Antibody Fv variants against the enamine deaminase RidA

The target was RidA, an enamine deaminase of the YjgF/YER057c/UK114 family from Alphaproteobacteria.

Target sequence: MLTVHTLNDRICAHSNSAAHGLEIPANARILFCNGQVGARLDGTVPEDPRQQIEVIFERIGIILAAARMTFGDVVKFTVYVTDKSILPDYLRVRGQIMGDHNPPATLLIVAAFPRPGVQVEIETIAAKAD

Starting Fv, with VH and VL each numbered sequentially: VH: EVQLVESGGGLVQPGRSLRLSCTASGFSISTNFMSWVRQAPGKGLEWVAEIIGGDGIEHTEYAESVKGRFTISRDDSKSIVYLQMNSLRTEDTALYYCTREGVSDLGSRPKVILGMAVWGKGTTVTVSS VL: DIQMTQSPSSVSASVGDRVTITCRASQSVIKYLNWYQQKPGKAPKLLIYAASKLHSGVPSRFSGSGSGTDFTLTISSLQPEDFASYFCQQSDSHPWTFGGGTKVEME

Predicted starting complex, target first:
């Protein structure tokens, strides 16, 4: 069972931040997901960043399923985007997938990615006590 | 169960203000896409404003017709979304709905519904002299 | 702003009829197009999202098709509870915009 720490009265955060820390129970198995970009299985990268974000979450779901985990087992996201105009699309898609589970996250605006056309990358860490 | 209940509507004169409230239950509003949509009597639907947040950021958008006059906000601890409506005009007369996009699911297979899946019953705002 | 042109504005139909409603966007919305049903005095109800995907609990007689700028809602065999107004809405670009609506009424 994950322990969520929300410290809005002691740590200045944006009003919509849900978690400042998340503790993993002893003996939990930990999954480090490779950073995912919005490339389809055939290698194409959608021009629309919202479609890239959808592909990213689909790929993370496949990795989680291979480890017998769900998005409820995610303990950290690190999110990289090339432009702040992408952020509403990211929040929209993430919000639906994660629902009330709001793990700690780092969100950064970066200059570019090595692969042409890539506008978003997401790193994921998950943990589950069986 | 997921529910949205609007309140705060009424009859007001042009130039005055009203604050609408949307009380949400069954989910957290802090990471959900919440909107206000209005419908003038006998007319179609018009999106008014939205608020969404997560990962330390908050984002709002407004229809051009209300920008600068209306402000969407929320109180996560009370599970209430607000619409502050200033400098009201007669064309703001409408039934105002609170809406939520999508339906949350924590499985391993993401399901993304980019449509307003949850609606309240609405609250009526009448602006007349 | 993306203008959504919906046609026809009204349809007179009988139970059992096939009803087709079209929606045209002023620019591509890819497949980010939703359809809503609204009965008098009630809030809208989401029927179709992503142009063609049925929302939970929506009968299979409803279907959506199209991409880019041209979209269609079809009711394959009209039922008494289907007499209502129908709205398309694009969720591609702000501001989110609705079509003007189509009223489906009993002939």
């Amino acid at each position: 069972m994950l322990t969520v720490h929300t410290l809005n009265d002691r740590i200045c955060a944006h009003s919509n931040s849900a978690a400042h820390g998340l503790e993993i129970p002893a003996n939990a198995r930990i999954l480090f997901c490779n950073g995912q970009v919005g490339a389809r299985l055939d290698g194409t990268v959608p021009e629309d960043p919202r479609q890239q974000i959808e592909v990213i979450f689909e790929r993370i779901g496949i990795i989680l399923a291979a480890a017998r985990m769900t998005f409820g087992d995610v303990v950290k996201f690190t999110v990289y985007v090339t432009d702040k105009s992408i952020l509403p699309d990211y929040l929209r898609v993430r919000g639906q997938i994660m629902g009330d589970h709001n793990p700690p996250a780092t969100l950064l605006i970066v200059a570019a990615f090595p692969r042409p056309g890539v506008q978003v990358e997401i790193e994921t860490i998950a943990a589950k006590a069986d | 169960e997921v529910q949205l209940v609007e309140s705060g509507g009424g009859l007001v004169q042009p130039g005055r203000s009203l604050r609408l409230s949307c009380t949400a239950s069954g989910f957290s509003i802090s990471t959900n896409f919440m909107s206000w949509v209005r419908q003038a009597p006998g007319k179609g639907l018009e999106w008014v404003a939205e608020i969404i947040g997560g990962d330390g950021i908050e984002h709002t958008e407004y229809a051009e017709s209300v920008k600068g006059r209306f402000t969407i906000s929320r109180d996560d601890s009370k599970s209430i979304v607000y619409l502050q409506m200033n400098s009201l005009r007669t064309e703001d007369t409408a039934l105002y709905y609170c809406t939520r996009e999508g339906v949350s699911d924590l499985g391993s297979r993401p399901k993304v519904i980019l449509g307003m899946a949850v609606w309240g019953k609405g609250t009526t705002v009448t602006v007349s002299s | 702003d993306i203008q959504m042109t919906q046609s026809p504005s009204s349809v007179s139909a009988s139970v059992g009829d096939r009803v087709t409603i079209t929606c045209r966007a002023s620019q591509s919305v890819i497949k980010y197009l939703n359809w809503y049903q609204q009965k008098p005095g009630k809030a809208p109800k989401l029927l179709i999202y992503a142009a063609s995907k049925l929302h939970s609990g929506v009968p299979s007689r409803f279907s959506g098709s199209g991409s880019g700028t041209d979209f269609t809602l079809t009711i394959s065999s009209l039922q008494p509870e289907d007499f209502a107004s129908y709205f398309c809405q694009q969720s591609d670009s702000h501001p989110w915009t609705f079509g003007g609506g189509t009223k489906v009424e009993m002939e």

All complexes were modelled, and the binding outcomes drawn from them were predictions, not measurements.

Design 1 made the swap VH G56S in CDR-H2, where glycine had grazed target His14 and Asn16. Predicted affinity held level, and the start remained the reference. Serine only brushed target His14, Ser15 and Ser17, apparently fitting without adding much.

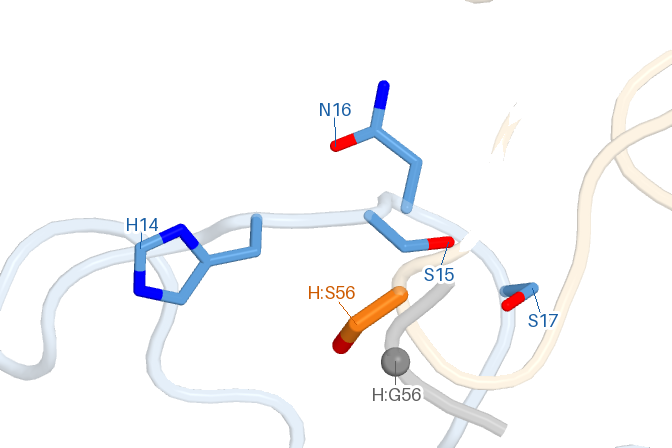
VH G56S near target His14 to Ser17, with the old side chain gray, the new one orange and target residues blue. These views use one predicted model apiece and draw its polar contacts as dashes; the text counts only contacts that most of the models share.

Design 2 carried VH I113G in CDR-H3, where isoleucine had hydrogen-bonded to target Gln96 through its backbone. The modelled interface improved, and this became the reference. Glycine kept that bond, while VH Val103 gained packing against target Gly99 and VH Val112 against target Glu54. Some contacts with target Arg92 and Arg94 were lost. Removing the branched side chain may have let the loop settle more favorably.

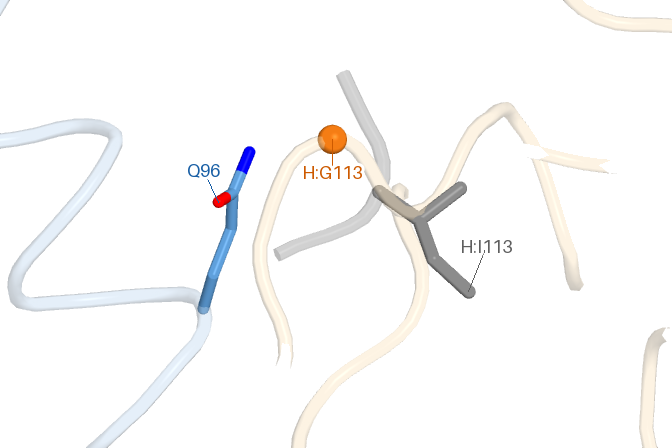
VH I113G beside target Gln96.

Design 3 introduced VL D92Y in CDR-L3. Aspartate had held target Arg50 by a salt bridge and a backbone hydrogen bond, while lying near target Asp48. The design scored alongside the reference and was not kept. Tyrosine met both residues only faintly, so relief of repulsion from Asp48 perhaps offset the lost attraction.

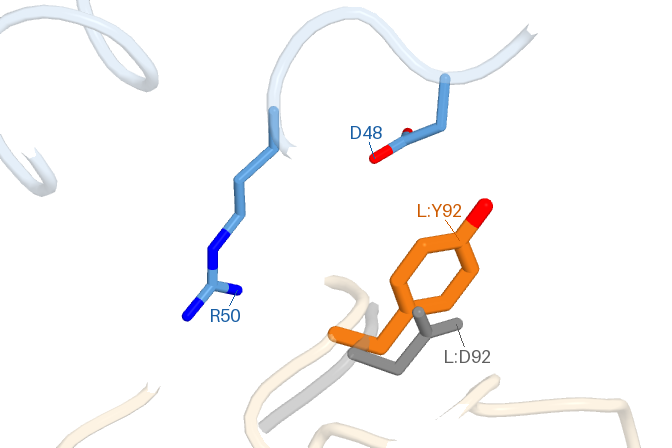
VL D92Y with target Asp48 and Arg50.

In design 4, VH G107S replaced a CDR-H3 glycine bonded backbone to backbone with target Phe71. Predicted affinity was essentially unchanged, and the reference stood. Serine skimmed target Thr70 and Phe71, and the backbone bond passed to neighboring VH Leu106, which probably compensated.

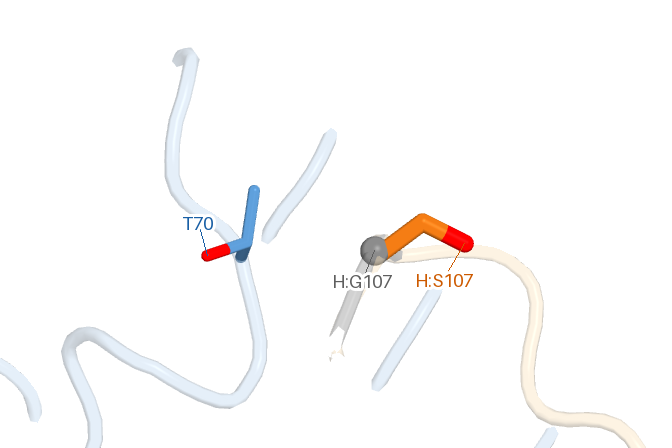
VH G107S next to target Thr70.

Design 5 made VH V112H in CDR-H3, where valine had rested against target Glu54 and Ile97. It scored far below the reference. The binder could not be placed reliably, leaving its new contacts unknown. A larger, more polar ring may have suited this spot poorly.

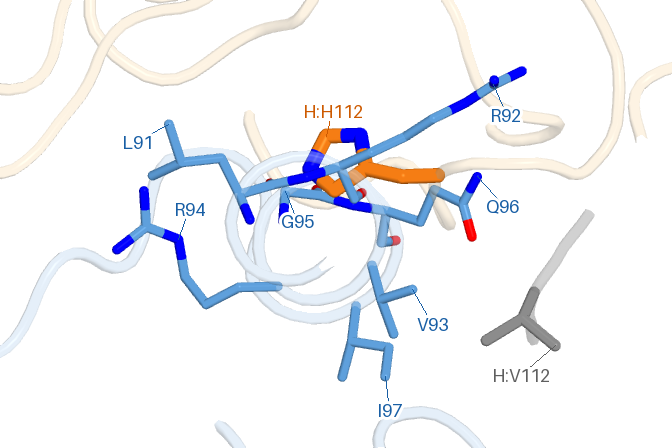
VH V112H laid onto the earlier design's pose, beside target Leu91 to Ile97.

Design 6 combined VH F27H in CDR-H1 with VH G113S. Phenylalanine had lightly touched target Asp100, and the glycine backbone had bonded to target Gln96. The modelled interface was about as good as before, and neither swap was retained. Histidine packed against Asp100, while serine kept the Gln96 bond and added one to target Glu54. These contacts brought no net gain, though position 113 seemed to accept a small side chain.

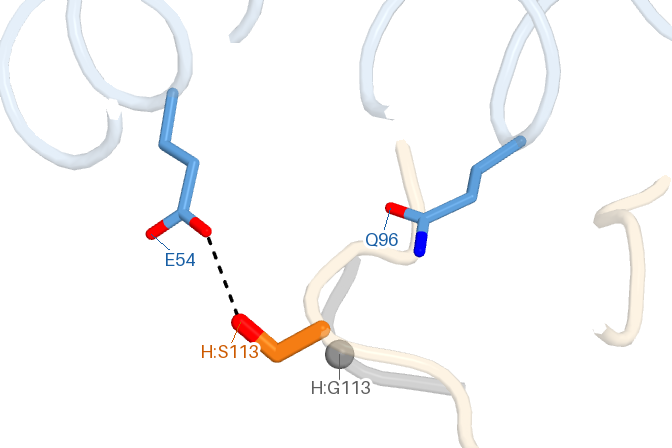
VH G113S with target Glu54 and Gln96.

Design 7 paired VH D55Q in CDR-H2 with VL Y32K in CDR-L1. Aspartate had formed a salt bridge with target Arg94, hydrogen-bonded to target Tyr90 and lain against target Tyr90 and Ala105. Tyrosine had packed against target Arg50 and Glu54, hydrogen-bonding to the latter. Predicted affinity decreased sharply, and no dependable pose emerged. Removing the negative charge by Arg94 or adding a positive one by Arg50 could each have been responsible.

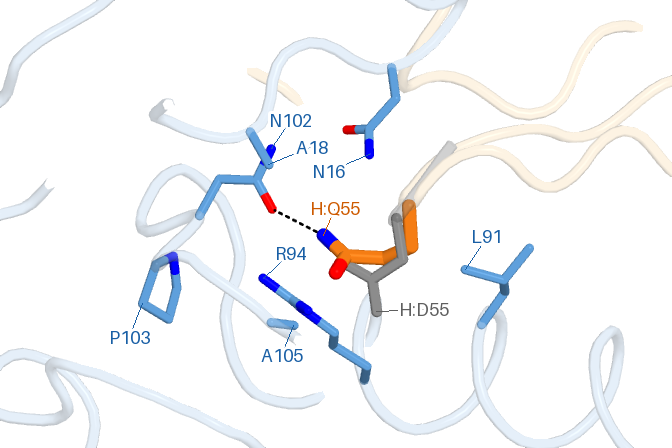
VH D55Q among target residues including Asn16, Leu91, Arg94 and Ala105.

Design 8 joined VH L114F in CDR-H3 with VL Y32E. Leucine had only grazed target Gln96, whereas tyrosine had engaged target Arg50 and Glu54. The modelled interface deteriorated severely, leaving the binding arrangement uncertain. Glutamate lacked the aromatic surface and might have repelled Glu54, but the bulkier phenylalanine could also have contributed.

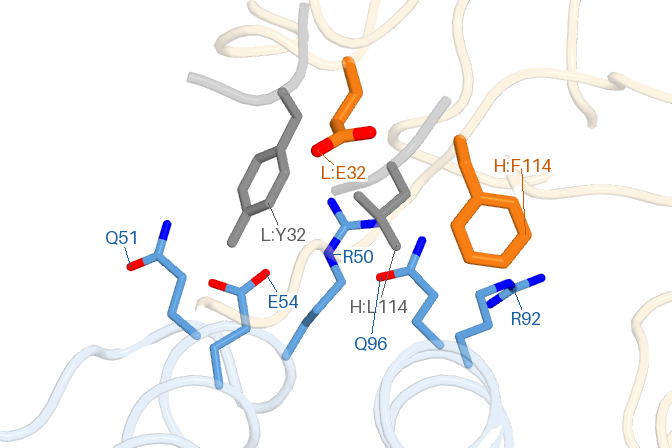
VL Y32E and VH L114F with target Arg50, Gln51, Glu54, Arg92 and Gln96.

Design 9 carried VH G56Y, at a glycine that by then shared a backbone hydrogen bond with target His14. It scored far below the reference and gave no trustworthy pose. Since serine had been tolerated earlier, the size of the ring was a likelier problem than the loss of glycine itself.

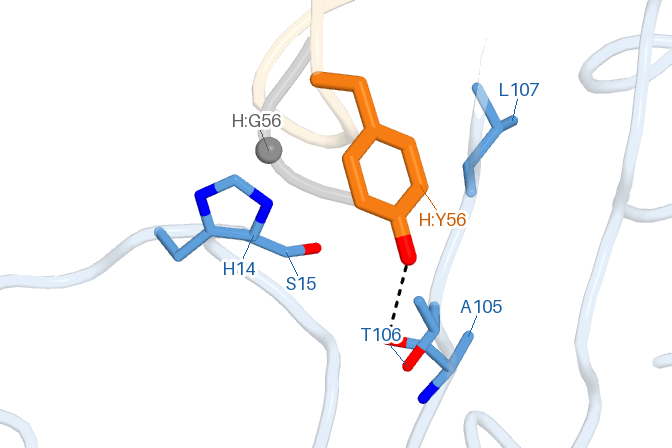
VH G56Y near target His14, Ser15 and Ala105 to Leu107.

Design 10 changed the same His14-bonded glycine with VH G56Q. Predicted affinity decreased. Glutamine leaned on target His14 in place of the backbone bond, and VH Asp55 lost its hydrogen bond and packing with target Tyr90. Across serine, glutamine and tyrosine the penalty grew with size, suggesting little spare room.

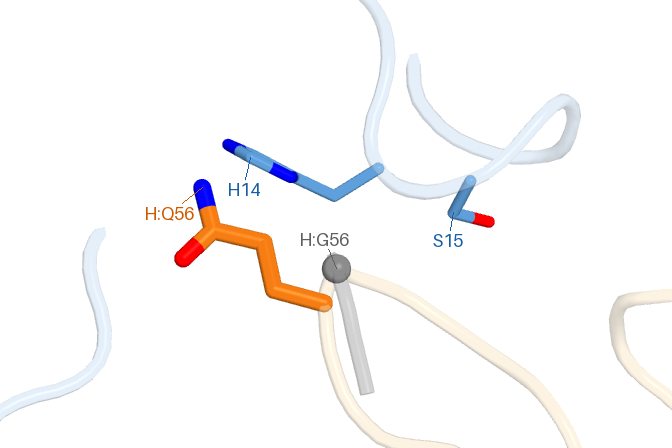
VH G56Q beside target His14 and Ser15.

In design 11, VH L106M replaced a CDR-H3 leucine nestled against target Phe71, Gly72, Met98 and His101, its backbone bonded to target Thr70. The design scored level with the reference, which stayed in place. Methionine kept the packing except at His101 and lost the Thr70 bond. A flexible hydrophobic side chain of similar size seemed an adequate substitute.

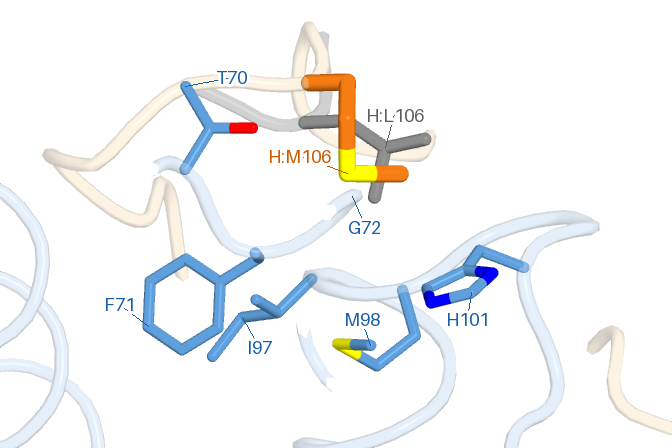
VH L106M with target Thr70 to Gly72, Ile97, Met98 and His101.

Design 12 made VH K111F in CDR-H3, where lysine had only marginal contact with target Gln96 and Ile97. Predicted affinity decreased greatly. Phenylalanine touched the same residues just as lightly, and the contacts did not explain the loss.

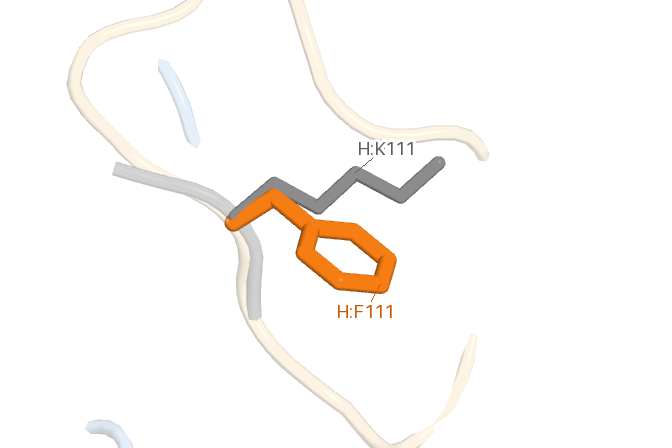
VH K111F, with no target residue near enough to draw.

Design 13 combined VH S30G in CDR-H1 with VL Y32R. Serine had brushed target Ser17, and tyrosine had lain against target Arg50 and Glu54. The modelled interface deteriorated markedly. Glycine made no consistent contact, arginine put its positive charge near Arg50, and hydrogen bonds to target Thr70, Gly99 and Asp100 disappeared. Repulsion and lost aromatic packing were plausible causes, as was a looser CDR-H1.

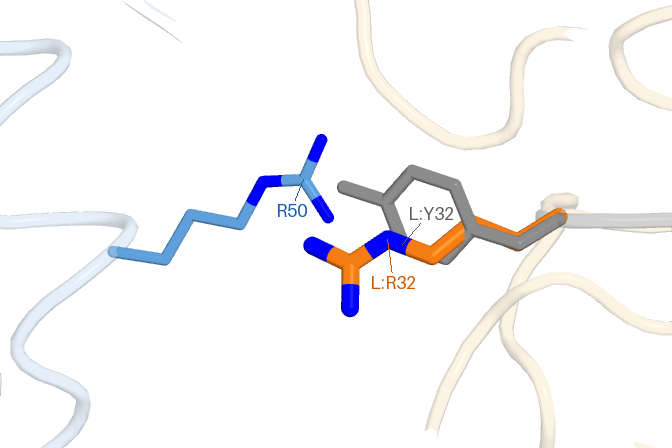
VL Y32R near target Arg50, with the old binder laid onto the new pose.

Design 14 paired VH E101K in CDR-H3 with VL I30D in CDR-L1. Glutamate had packed against target Arg92 and Gln96, with a salt bridge to the first and a hydrogen bond to the second. Isoleucine had scarcely reached target Arg50 and Gln51. Predicted affinity increased, and both swaps entered the reference. Aspartate hydrogen-bonded to Gln51, while lysine only grazed Gln96. VH Leu114 gained packing and a backbone bond to Gln96, and VH Glu50 took over the Arg92 salt bridge, although that bridge had also appeared in designs that did not improve. The polar contact and the redistribution may both have helped, but neither swap was tested alone.

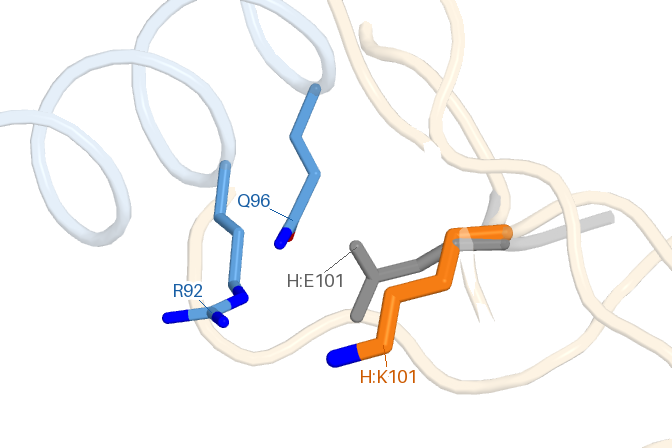
VH E101K with target Arg92 and Gln96.

Design 15 introduced VH F33T in CDR-H1, where phenylalanine had rested on target Arg92. It scored above the reference and replaced it. Threonine hardly reached Arg92. A backbone bond to target Gln96 appeared at VH Gly102 and vanished at VH Gly113, and some contacts with target Tyr90 and Asp100 were lost. The smaller side chain may have eased crowding around Arg92, though the contacts gave no clear explanation.

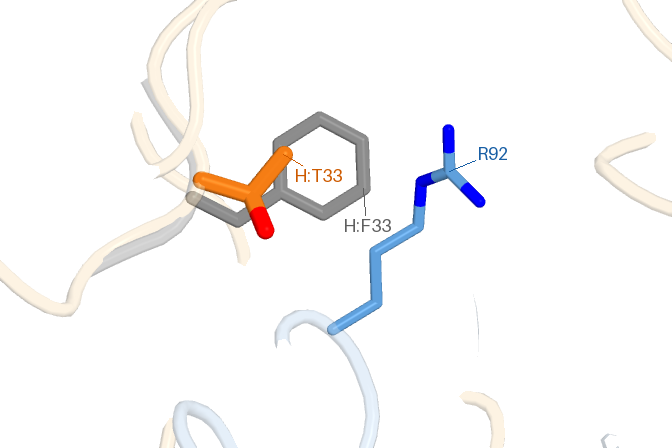
VH F33T beside target Arg92.

Design 15 was the best overall, carrying VH F33T, E101K and I113G with VL I30D. It scored far above the start, and its interface was predicted with moderate confidence.

Final sequence: VH: EVQLVESGGGLVQPGRSLRLSCTASGFSISTNTMSWVRQAPGKGLEWVAEIIGGDGIEHTEYAESVKGRFTISRDDSKSIVYLQMNSLRTEDTALYYCTRKGVSDLGSRPKVGLGMAVWGKGTTVTVSS VL: DIQMTQSPSSVSASVGDRVTITCRASQSVDKYLNWYQQKPGKAPKLLIYAASKLHSGVPSRFSGSGSGTDFTLTISSLQPEDFASYFCQQSDSHPWTFGGGTKVEME

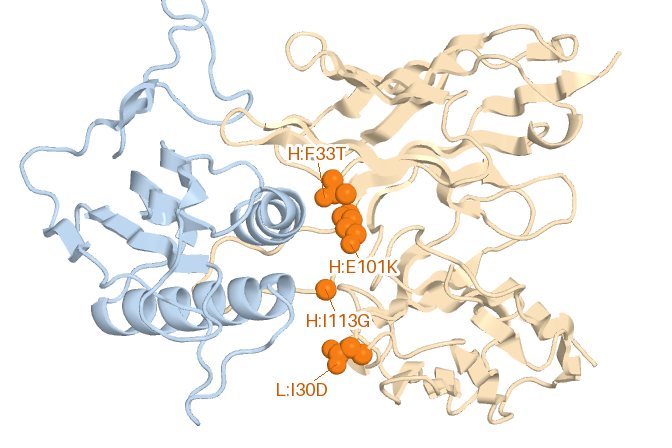
The final complex, with the target pale blue, the binder pale orange and side chains that differ from the start as orange spheres.

The predictions favored a binder that met the target's hydrophobic patches with nonpolar side chains: VH Ile52 and Ile57 around target Leu91, VH Pro110 against target Phe57, Phe71 and Ile97, and leucine or methionine at VH 106 by target Met98. Acidic residues answered the target's arginines, with VH Glu50 at Arg92, VH Asp55 at Arg94 and the more replaceable VL Asp92 at Arg50. The CDR-H3 backbone bonded to target Gln96 and Phe71, and VL Tyr32 spanned target Arg50 and Glu54.

They also favored small residues at VH 33, 56 and 113, and VH Lys101 together with VL Asp30. They disfavored bulk at VH 56, histidine in place of VH Val112 and phenylalanine in place of VH Lys111. Charged replacements for VL Tyr32 also looked best avoided, although each was tested alongside another swap.